# Substitutions in a minibinder against a carrier domain-containing protein

The target was a carrier domain-containing protein, possibly a single domain of it. Its binding site consisted mostly of loops, including a proline-rich stretch near the N-terminus and a methionine-bearing loop next to a strand.

Target sequence: METRVHLPDSEPPATIREVVAALKKQKLIAKHDKQSWGDWINLDGLQTVISIESMSGLTTSATIEQAEGEDDTFSSIIAAFRKLGWSGEDEDGSYAL

Starting design, an 84-residue minibinder: SPAVNAPADPDVDFDEELFPVDDFETEEELEEGFDYLETAADVYLAALAEAKAAGDEEEIERLKKSIRKIVDTAPQFMRKLEAL

Predicted starting complex, target first:
């Protein structure tokens, strides 16, 4: 399952480092994985991954690719983005996390 | 696209309307656009560091707005490039 999250338009961009730090505060073993085809945050011991859209280490948009059976992980990721002030985004618009 | 020929100037607000991803159609055009946006981000970030060192709050806020626009624009180019 994919869940899109984004920073509301009025806010300055976050750093990927700040996103990783927020995930670590939720007790996730998060590591930024920069590849030639994109930026990812991998969670050690888990199959859920986070795809980051970024430029120069800055980001306003991410996709949580939730693995089956990892609902507690997903809740921890959502709590991290909520603390960063990010919102969910779907076809109907922006919603509070 | 003519916008990629003008060097980034952090004294001028970034205008995202000069970088509509729909006007960039070829792999070469999209790569040039993305490379330009990456360079522009670095130019504005360097200026932001100087504004922070000077304590210039008005300049800080102005630069953050331009940087936000670049960070919102650049992924559109990468997504289109990957879809080719």
């Amino acid at each position: 399952m994919e869940t899109r999250v984004h920073l509301p338009d009025s806010e300055p961009p976050a750093t990927i480092r700040e996103v990783v730090a927020a995930l670590k505060k939720q007790k996730l073993i998060a590591k930024h994985d920069k590849q030639s085809w994109g930026d990812w945050i991998n969670l050690d011991g888990l199959q859920t991954v986070i795809s980051i859209e970024s430029m120069s280490g800055l980001t306003t948009s991410a996709t949580i690719e939730q693995a089956e059976g990892e609902d507690d992980t997903f809740s921890s990721i959502i709590a991290a983005f909520r603390k960063l002030g990010w919102s969910g985004e779907d076809e109907d618009g922006s919603y509070a996390l | 696209s003519p916008a990629v020929n003008a060097p980034a100037d952090p004294d001028v607000d970034f205008d995202e309307e000069l970088f509509p991803v729909d006007d960039f159609e070829t792999e070469e055009e999209l790569e040039e656009g993305f490379d330009y946006l990456e360079t522009a981000a670095d130019v504005y970030l360097a200026a932001l560091a100087e504004a922070k060192a000077a304590g210039d709050e008005e300049e800080i806020e102005r630069l953050k707005k331009s940087i936000r626009k670049i960070v919102d624009t650049a992924p559109q180019f990468m997504r289109k490039l990957e879809a080719l």

In the starting design, helix 1 placed Phe34 and Glu38 against target Met55, Asp42 in a hydrogen bond with target Ser56, and Leu45 against target Leu58. On helix 2, Arg68 engaged the target's proline-rich loop, Val71 lay among target Pro13, Leu58 and Thr59, and Arg79 paired with target Glu53.

All structures and binding effects described here were computed, and none was measured.

## K64N

The K64N variant was predicted to bind far better than the starting design and became the running best. On helix 2, Lys64 had only grazed target Pro12 and Pro13, whereas Asn64 settled against Pro12. Elsewhere, binder Arg79 lost its packing with target Glu53 but kept the salt bridge. A short, neutral side chain may suit a proline ring better than a long, charged one, although these modest contact changes did not fully explain so large a gain.

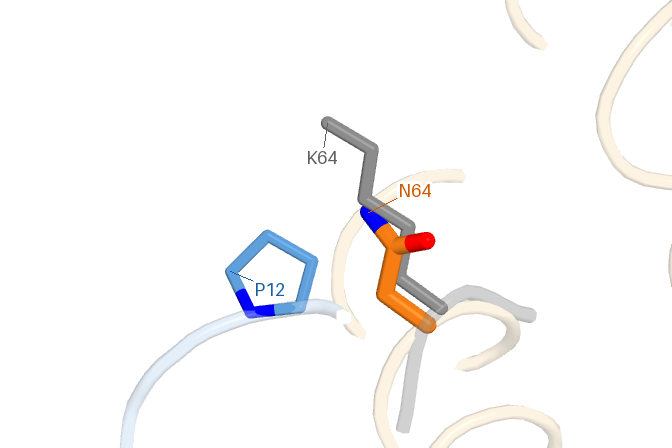
K64N beside target Pro12, with the old side chain in gray, the new one in orange and the target in blue. Only one of the repeated predictions is pictured each time, with dashes for its possible hydrogen bonds; only those that persist from model to model count as bonds in the text.

## E38H

Adding E38H was predicted to stabilize the complex, and it was carried forward with K64N. Both side chains at this helix 1 position rested against target Met55, so the gain came without a new partner. A flat, largely neutral imidazole ring is plausibly a better neighbour for methionine than a carboxylate, which prefers to stay hydrated.

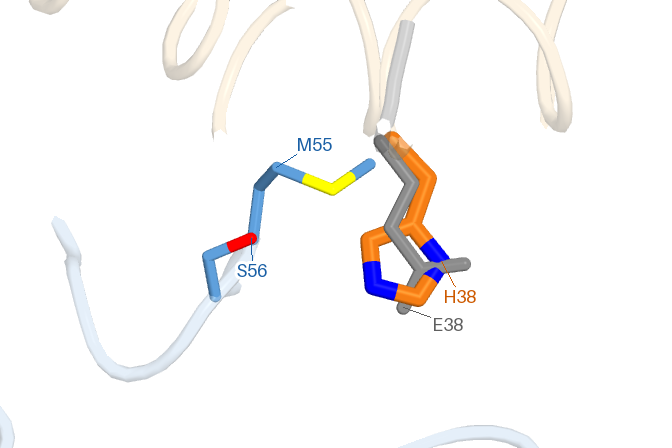
E38H with target Met55 and Ser56.

## D42H + I70W

The pair D42H + I70W was predicted to bind far worse than the running best and was set aside. Asp42 on helix 1 had hydrogen-bonded to target Ser56, and Ile70 on helix 2 had brushed target Met55. The variant could not be placed reliably on the target, leaving no new contacts to inspect. Loss of the hydrogen bond or crowding by tryptophan could each have contributed.

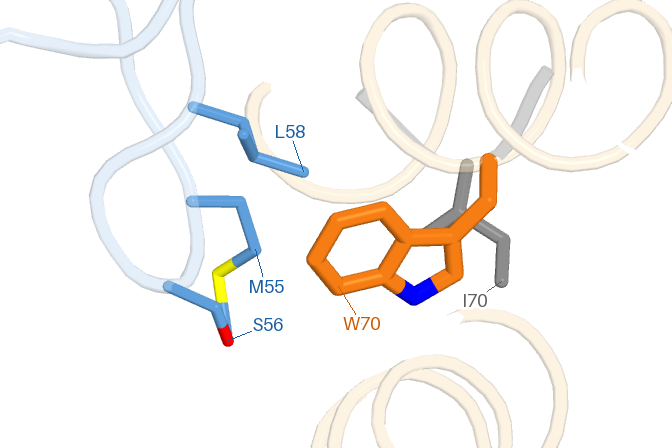
I70W near target Met55, Ser56 and Leu58.

## L37T + A74M

Together, L37T + A74M were predicted to destabilize the complex greatly, and neither was kept. Ala74 on helix 2 had sat directly against target Met55, with Leu37 on helix 1 at the fringe of that contact. No dependable bound structure emerged. Methionine may have overfilled the space that alanine left for the target, or threonine may have weakened the binder's own packing.

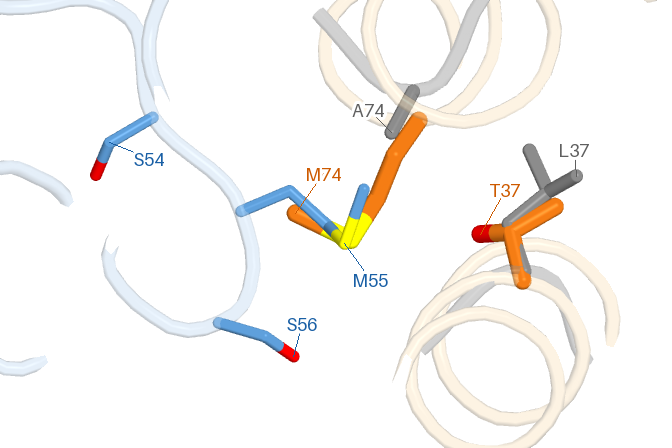
A74M and L37T around target Ser54, Met55 and Ser56.

## F34M + L45F

With F34M + L45F, both on helix 1, the design was predicted to bind much worse, so the running best stood. Met34 retained only a trace of the contact Phe34 had made with target Met55. Phe45 kept leucine's contact with target Leu58 and also reached Ser56. Binder Ile70 gained contact with target Met55, but binder Asp42 lost its bond to target Ser56, and binder Ile67 left target Pro13. The larger ring at 45 may have disturbed its neighbours, though its effect was inseparable from losing the ring at 34.

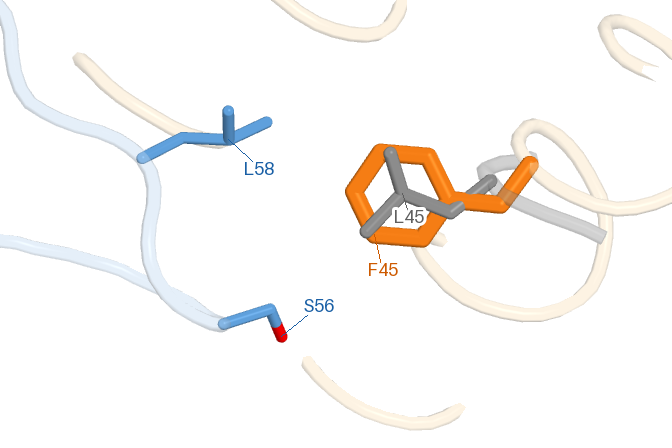
L45F with target Ser56 and Leu58.

## R68W + R79N

A large destabilization was predicted for R68W + R79N, which was not carried forward. On helix 2, Arg68 had hydrogen-bonded to the backbone of target Leu7, Asp9 and Glu11 while lying against Asp9, Pro13 and Thr60. Binder Arg79 had supplied the salt bridge to target Glu53. The variant had no trustworthy placement. It removed positive charge facing acidic parts of the target, and tryptophan probably could not reproduce arginine's fan of hydrogen bonds.

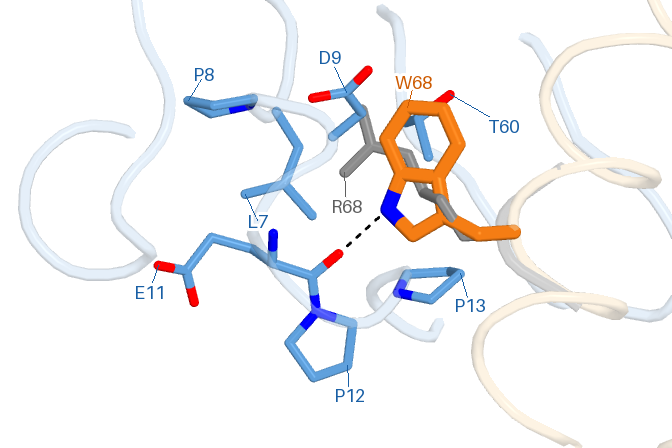
R68W among target Leu7, Pro8, Asp9, Glu11, Pro12, Pro13 and Thr60.

## R79K

The R79K variant was predicted to bind worse, and arginine was retained. On helix 2, Lys79 preserved the salt bridge to target Glu53 and added packing against it, but the hydrogen bond from binder Asp42 to target Ser56 disappeared. Charge alone seemed insufficient here. Arginine's longer reach may have let the pair form without shifting the rest of the interface.

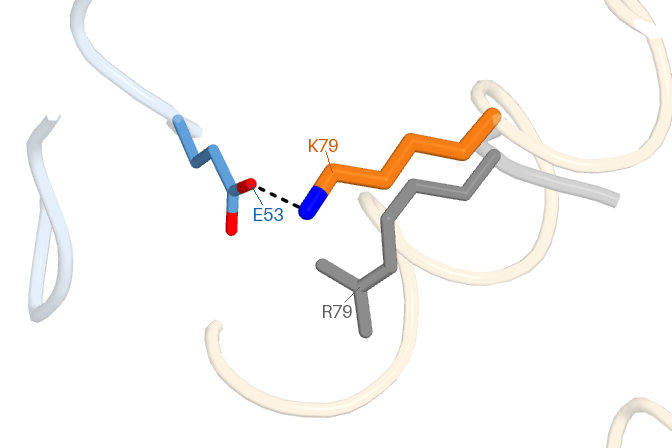
R79K opposite target Glu53.

## M78D

M78D was predicted to destabilize the complex and was dropped. Met78 on helix 2 had made no consistent contact with the target. Asp78 came just within reach of target Trp37, while binder Asp42 lost its bond to target Ser56. Aspartate is a poor helix former, so the cost may have arisen within the binder itself.

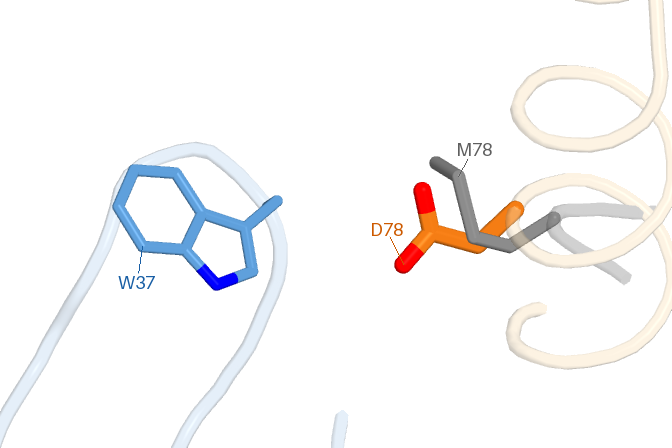
M78D near target Trp37.

## H38E + V71R

The combination H38E + V71R was predicted to bind far worse, leaving the running best unchanged. Binder His38 had lain against target Met55, and Val71 on helix 2 had nestled among target Pro13, Leu58 and Thr59. No reliable arrangement of the complex was obtained. Glu38 had already compared unfavorably with histidine, and a long, charged arginine probably fitted poorly into valine's compact, largely nonpolar site, though its share of the loss was not isolated.

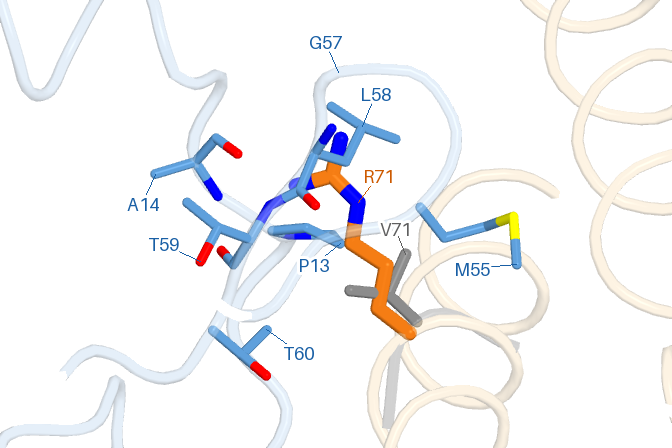
V71R, laid onto the earlier design's pose, with nearby target residues including Pro13, Leu58, Thr59 and Thr60.

## D72R

The substitution D72R was predicted to destabilize the complex severely and was not kept. On helix 2, Asp72 had hydrogen-bonded to target Thr60, whereas Arg72 formed a salt bridge with target Asp9. Binder Asp42 also lost its bond to target Ser56, binder Ile67 its contact with target Pro13, and binder Arg68 its bond to the backbone of target Leu7. The new charge pair apparently did not repay the disruption of the existing network.

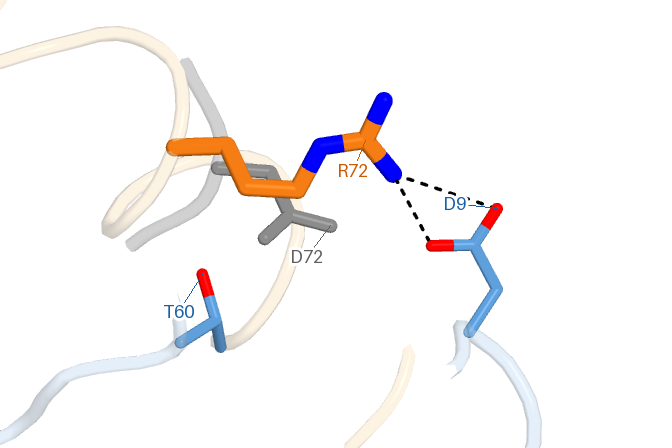
D72R with target Asp9 and Thr60.

## P75H

P75H was predicted to bind much worse than the running best, so proline stayed. Pro75 on helix 2 had leaned on target Glu53. His75 did too, adding hydrogen bonds to that residue's backbone and to target Thr60, while binder Val71 lost contact with target Thr59. These contacts did not readily explain so large a loss. The bulkier ring may have prevented helix 2 from seating closely.

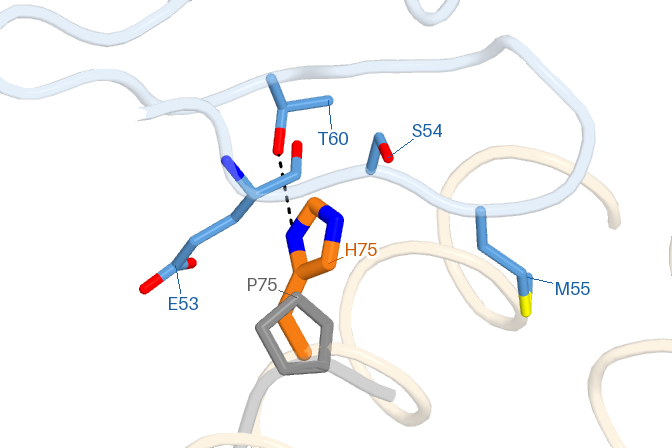
P75H beside target Glu53, Ser54, Met55 and Thr60.

## F34W + R68K

For F34W + R68K, the prediction was a strongly destabilized complex, and the pair was discarded. Binder Trp34 met target Met55 as phenylalanine had. Binder Lys68 lay along target Leu7, Asp9, Pro13 and Thr60 and formed a salt bridge with Asp9, but made none of arginine's backbone hydrogen bonds. Binder Ile67 and Val71 both lost target Pro13, with Val71 gaining Thr60. The missing backbone bonds offered a likely explanation, although a cost from tryptophan could not be excluded.

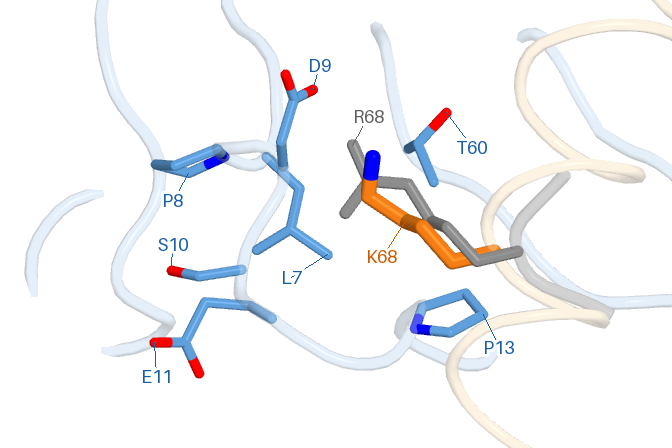
R68K along target Leu7 to Glu11, with Pro13 and Thr60.

## L37I

The L37I variant was predicted to bind worse and was set aside. Leu37 on helix 1 had skimmed target Met55, whereas Ile37 had no persistent target contact. Binder Ala41 gained contact with target Met55, and binder Asp42 lost its bond to target Ser56. Branching closer to the backbone may have altered how helix 1 sat against this loop.

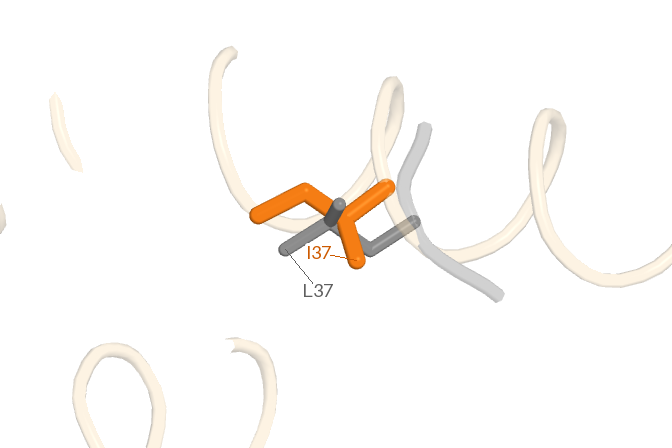
L37I on the binder, with no target residue close enough to be drawn.

## L37R

L37R was predicted to destabilize the complex greatly, and the running best kept leucine. Binder Leu37 had made only marginal contact with target Met55, yet the arginine variant yielded no credible bound structure. Together with the isoleucine result, this suggested that leucine's shape and nonpolar character supported the binding surface from behind.

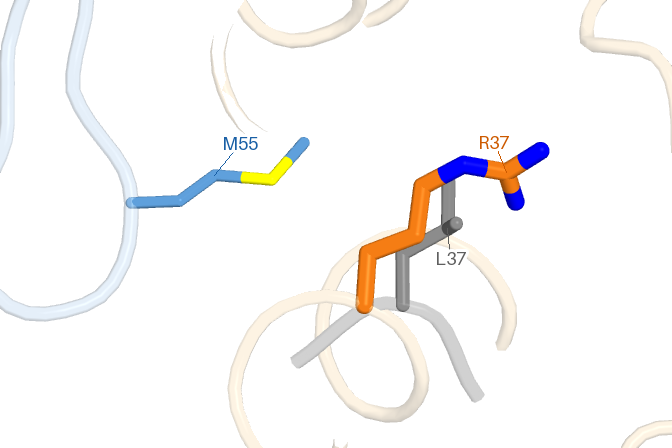
L37R near target Met55.

## I67L

With I67L, the design was predicted to bind better, and this substitution joined K64N and E38H in the running best. On helix 2, Ile67 had contacted target Pro13, whereas Leu67 lay against target Leu58. Moving the branch outward may have improved the nonpolar fit without adding volume, and leucine's greater preference for helices could also have helped.

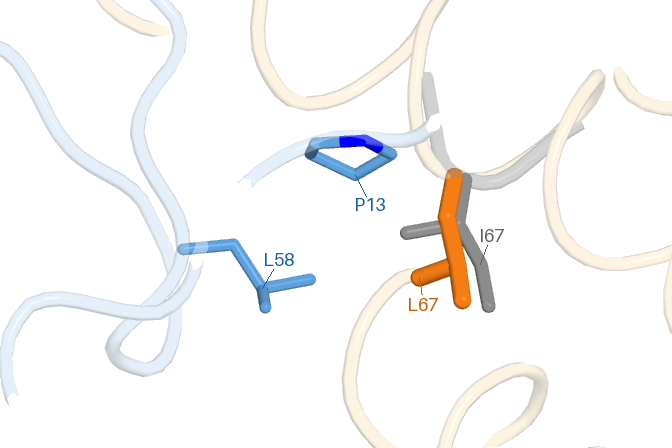
I67L with target Pro13 and Leu58.

## R79A

R79A was predicted to destabilize the complex relative to the new running best and was not adopted. Binder Ala79 lost the salt bridge to target Glu53 and made no lasting contact in its place. Since lysine had also fallen short, the position appeared to benefit from both the charge and the geometry of arginine.

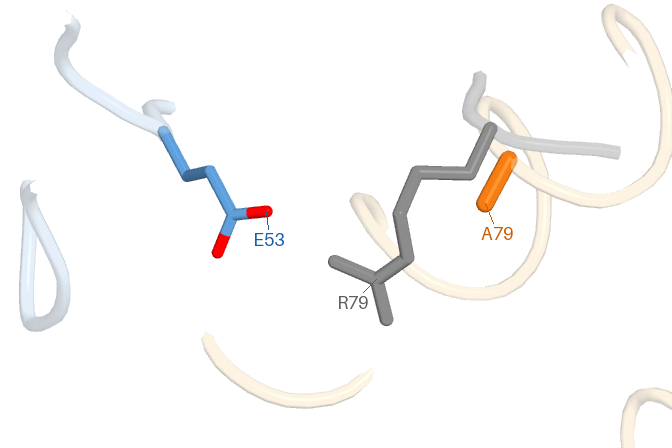
R79A opposite target Glu53.

## L37I in the Leu67 background

Applied to the design containing Leu67, L37I was again predicted to bind worse and was dropped. This time binder Ile37 retained a faint contact with target Met55. Binder Ala41 and Ile70 both gained contact with that methionine, but binder Leu45 lost target Leu58. The lost contact differed between backgrounds while the preference for leucine held, consistent with an indirect effect on helix 1.

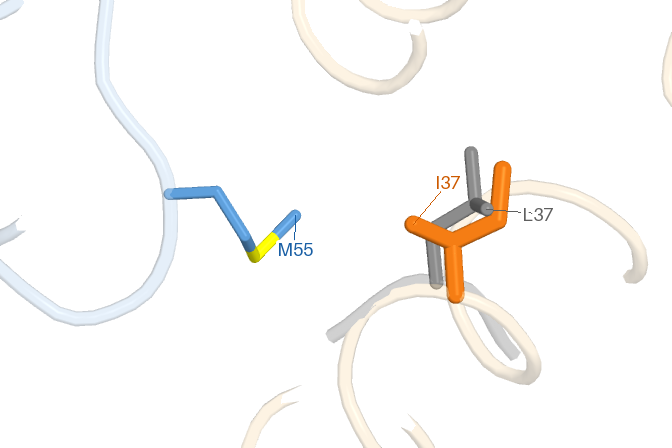
L37I near target Met55.

## F34Y + E82Q

The pair F34Y + E82Q was predicted to stabilize the complex, and both entered the running best. Tyr34 on helix 1 preserved the aromatic contact with target Met55, which binder Ala41 now also met. On helix 2, Glu82 had only approached target Trp37, whereas Gln82 hydrogen-bonded to its backbone. An amide can donate a hydrogen bond where a carboxylate cannot, which may have helped, but neither substitution was tested alone.

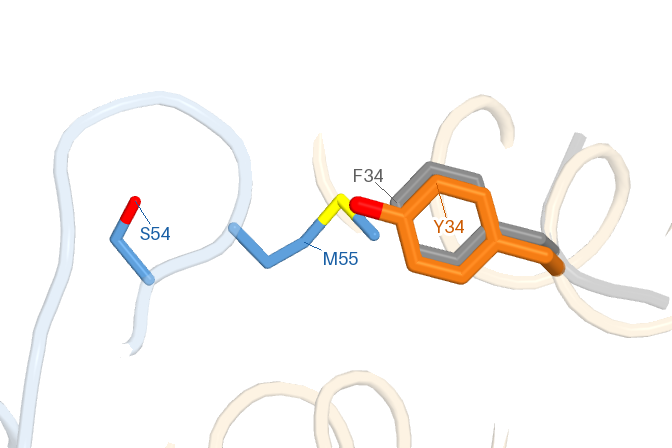
F34Y beside target Ser54 and Met55.

## N64L + P75G

The N64L + P75G variant was predicted to bind about as well as the running best and did not replace it. On helix 2, Leu64 kept the contact with target Pro12, while Gly75 scarcely reached target Glu53. Binder Arg79 gained packing against that glutamate, and binder Val71 lost target Pro13 and Thr60. Both substitutions may have been neutral, or their effects may have cancelled.

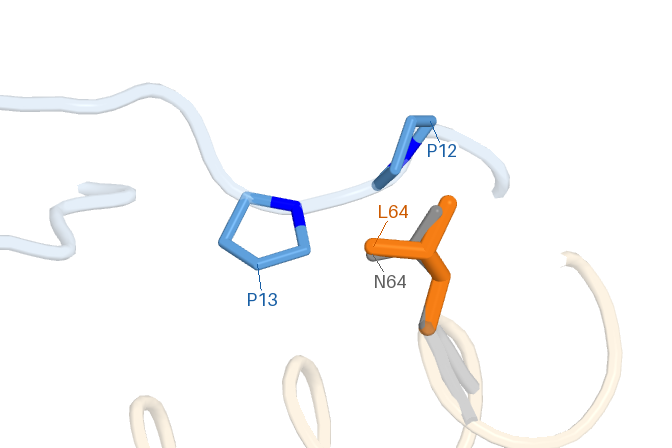
N64L with target Pro12 and Pro13.

## The overall best design

The best design carried F34Y + E38H + K64N + I67L + E82Q. It was predicted to bind far better than the starting design, and its interface was modelled with confidence.

Final sequence: SPAVNAPADPDVDFDEELFPVDDFETEEELEEGYDYLHTAADVYLAALAEAKAAGDEEEIERLNKSLRKIVDTAPQFMRKLQAL

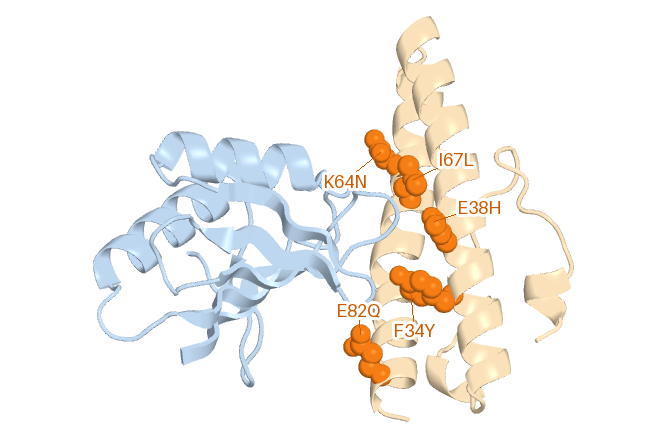
The whole final complex, with the target in pale blue, the binder in pale orange and side chains that differ from the start as orange spheres.

## What this target wants from a binder

The predictions favored surrounding target Met55 with rings at binder positions 34 and 38 and small alanines at 41 and 74. Target Leu58 was best served by the aliphatic binder residues Leu45, Leu67 and Val71. Facing target Pro12, neutral asparagine at 64 was preferred to lysine, and leucine was tolerated alongside P75G. Binder Leu37 and Met78 were worth keeping despite little direct contact.

Among polar contacts, the predictions favored binder Arg68 against the backbone of the proline-rich loop and binder Arg79 opposite target Glu53. The best design also hydrogen-bonded through Asp42, Asp72 and Gln82 to target Ser56, Thr60 and the Trp37 backbone, respectively.

The predictions argued against isoleucine or arginine at binder position 37, arginine at 72, histidine at 75, aspartate at 78, and lysine or alanine at 79. Replacing Arg68 or enlarging positions 45, 70, 71 and 74 also looked unfavorable, though only paired substitutions supported this. A new salt bridge or hydrogen bond did not ensure better predicted binding, and the favored designs refined the fit while leaving the existing polar network largely intact.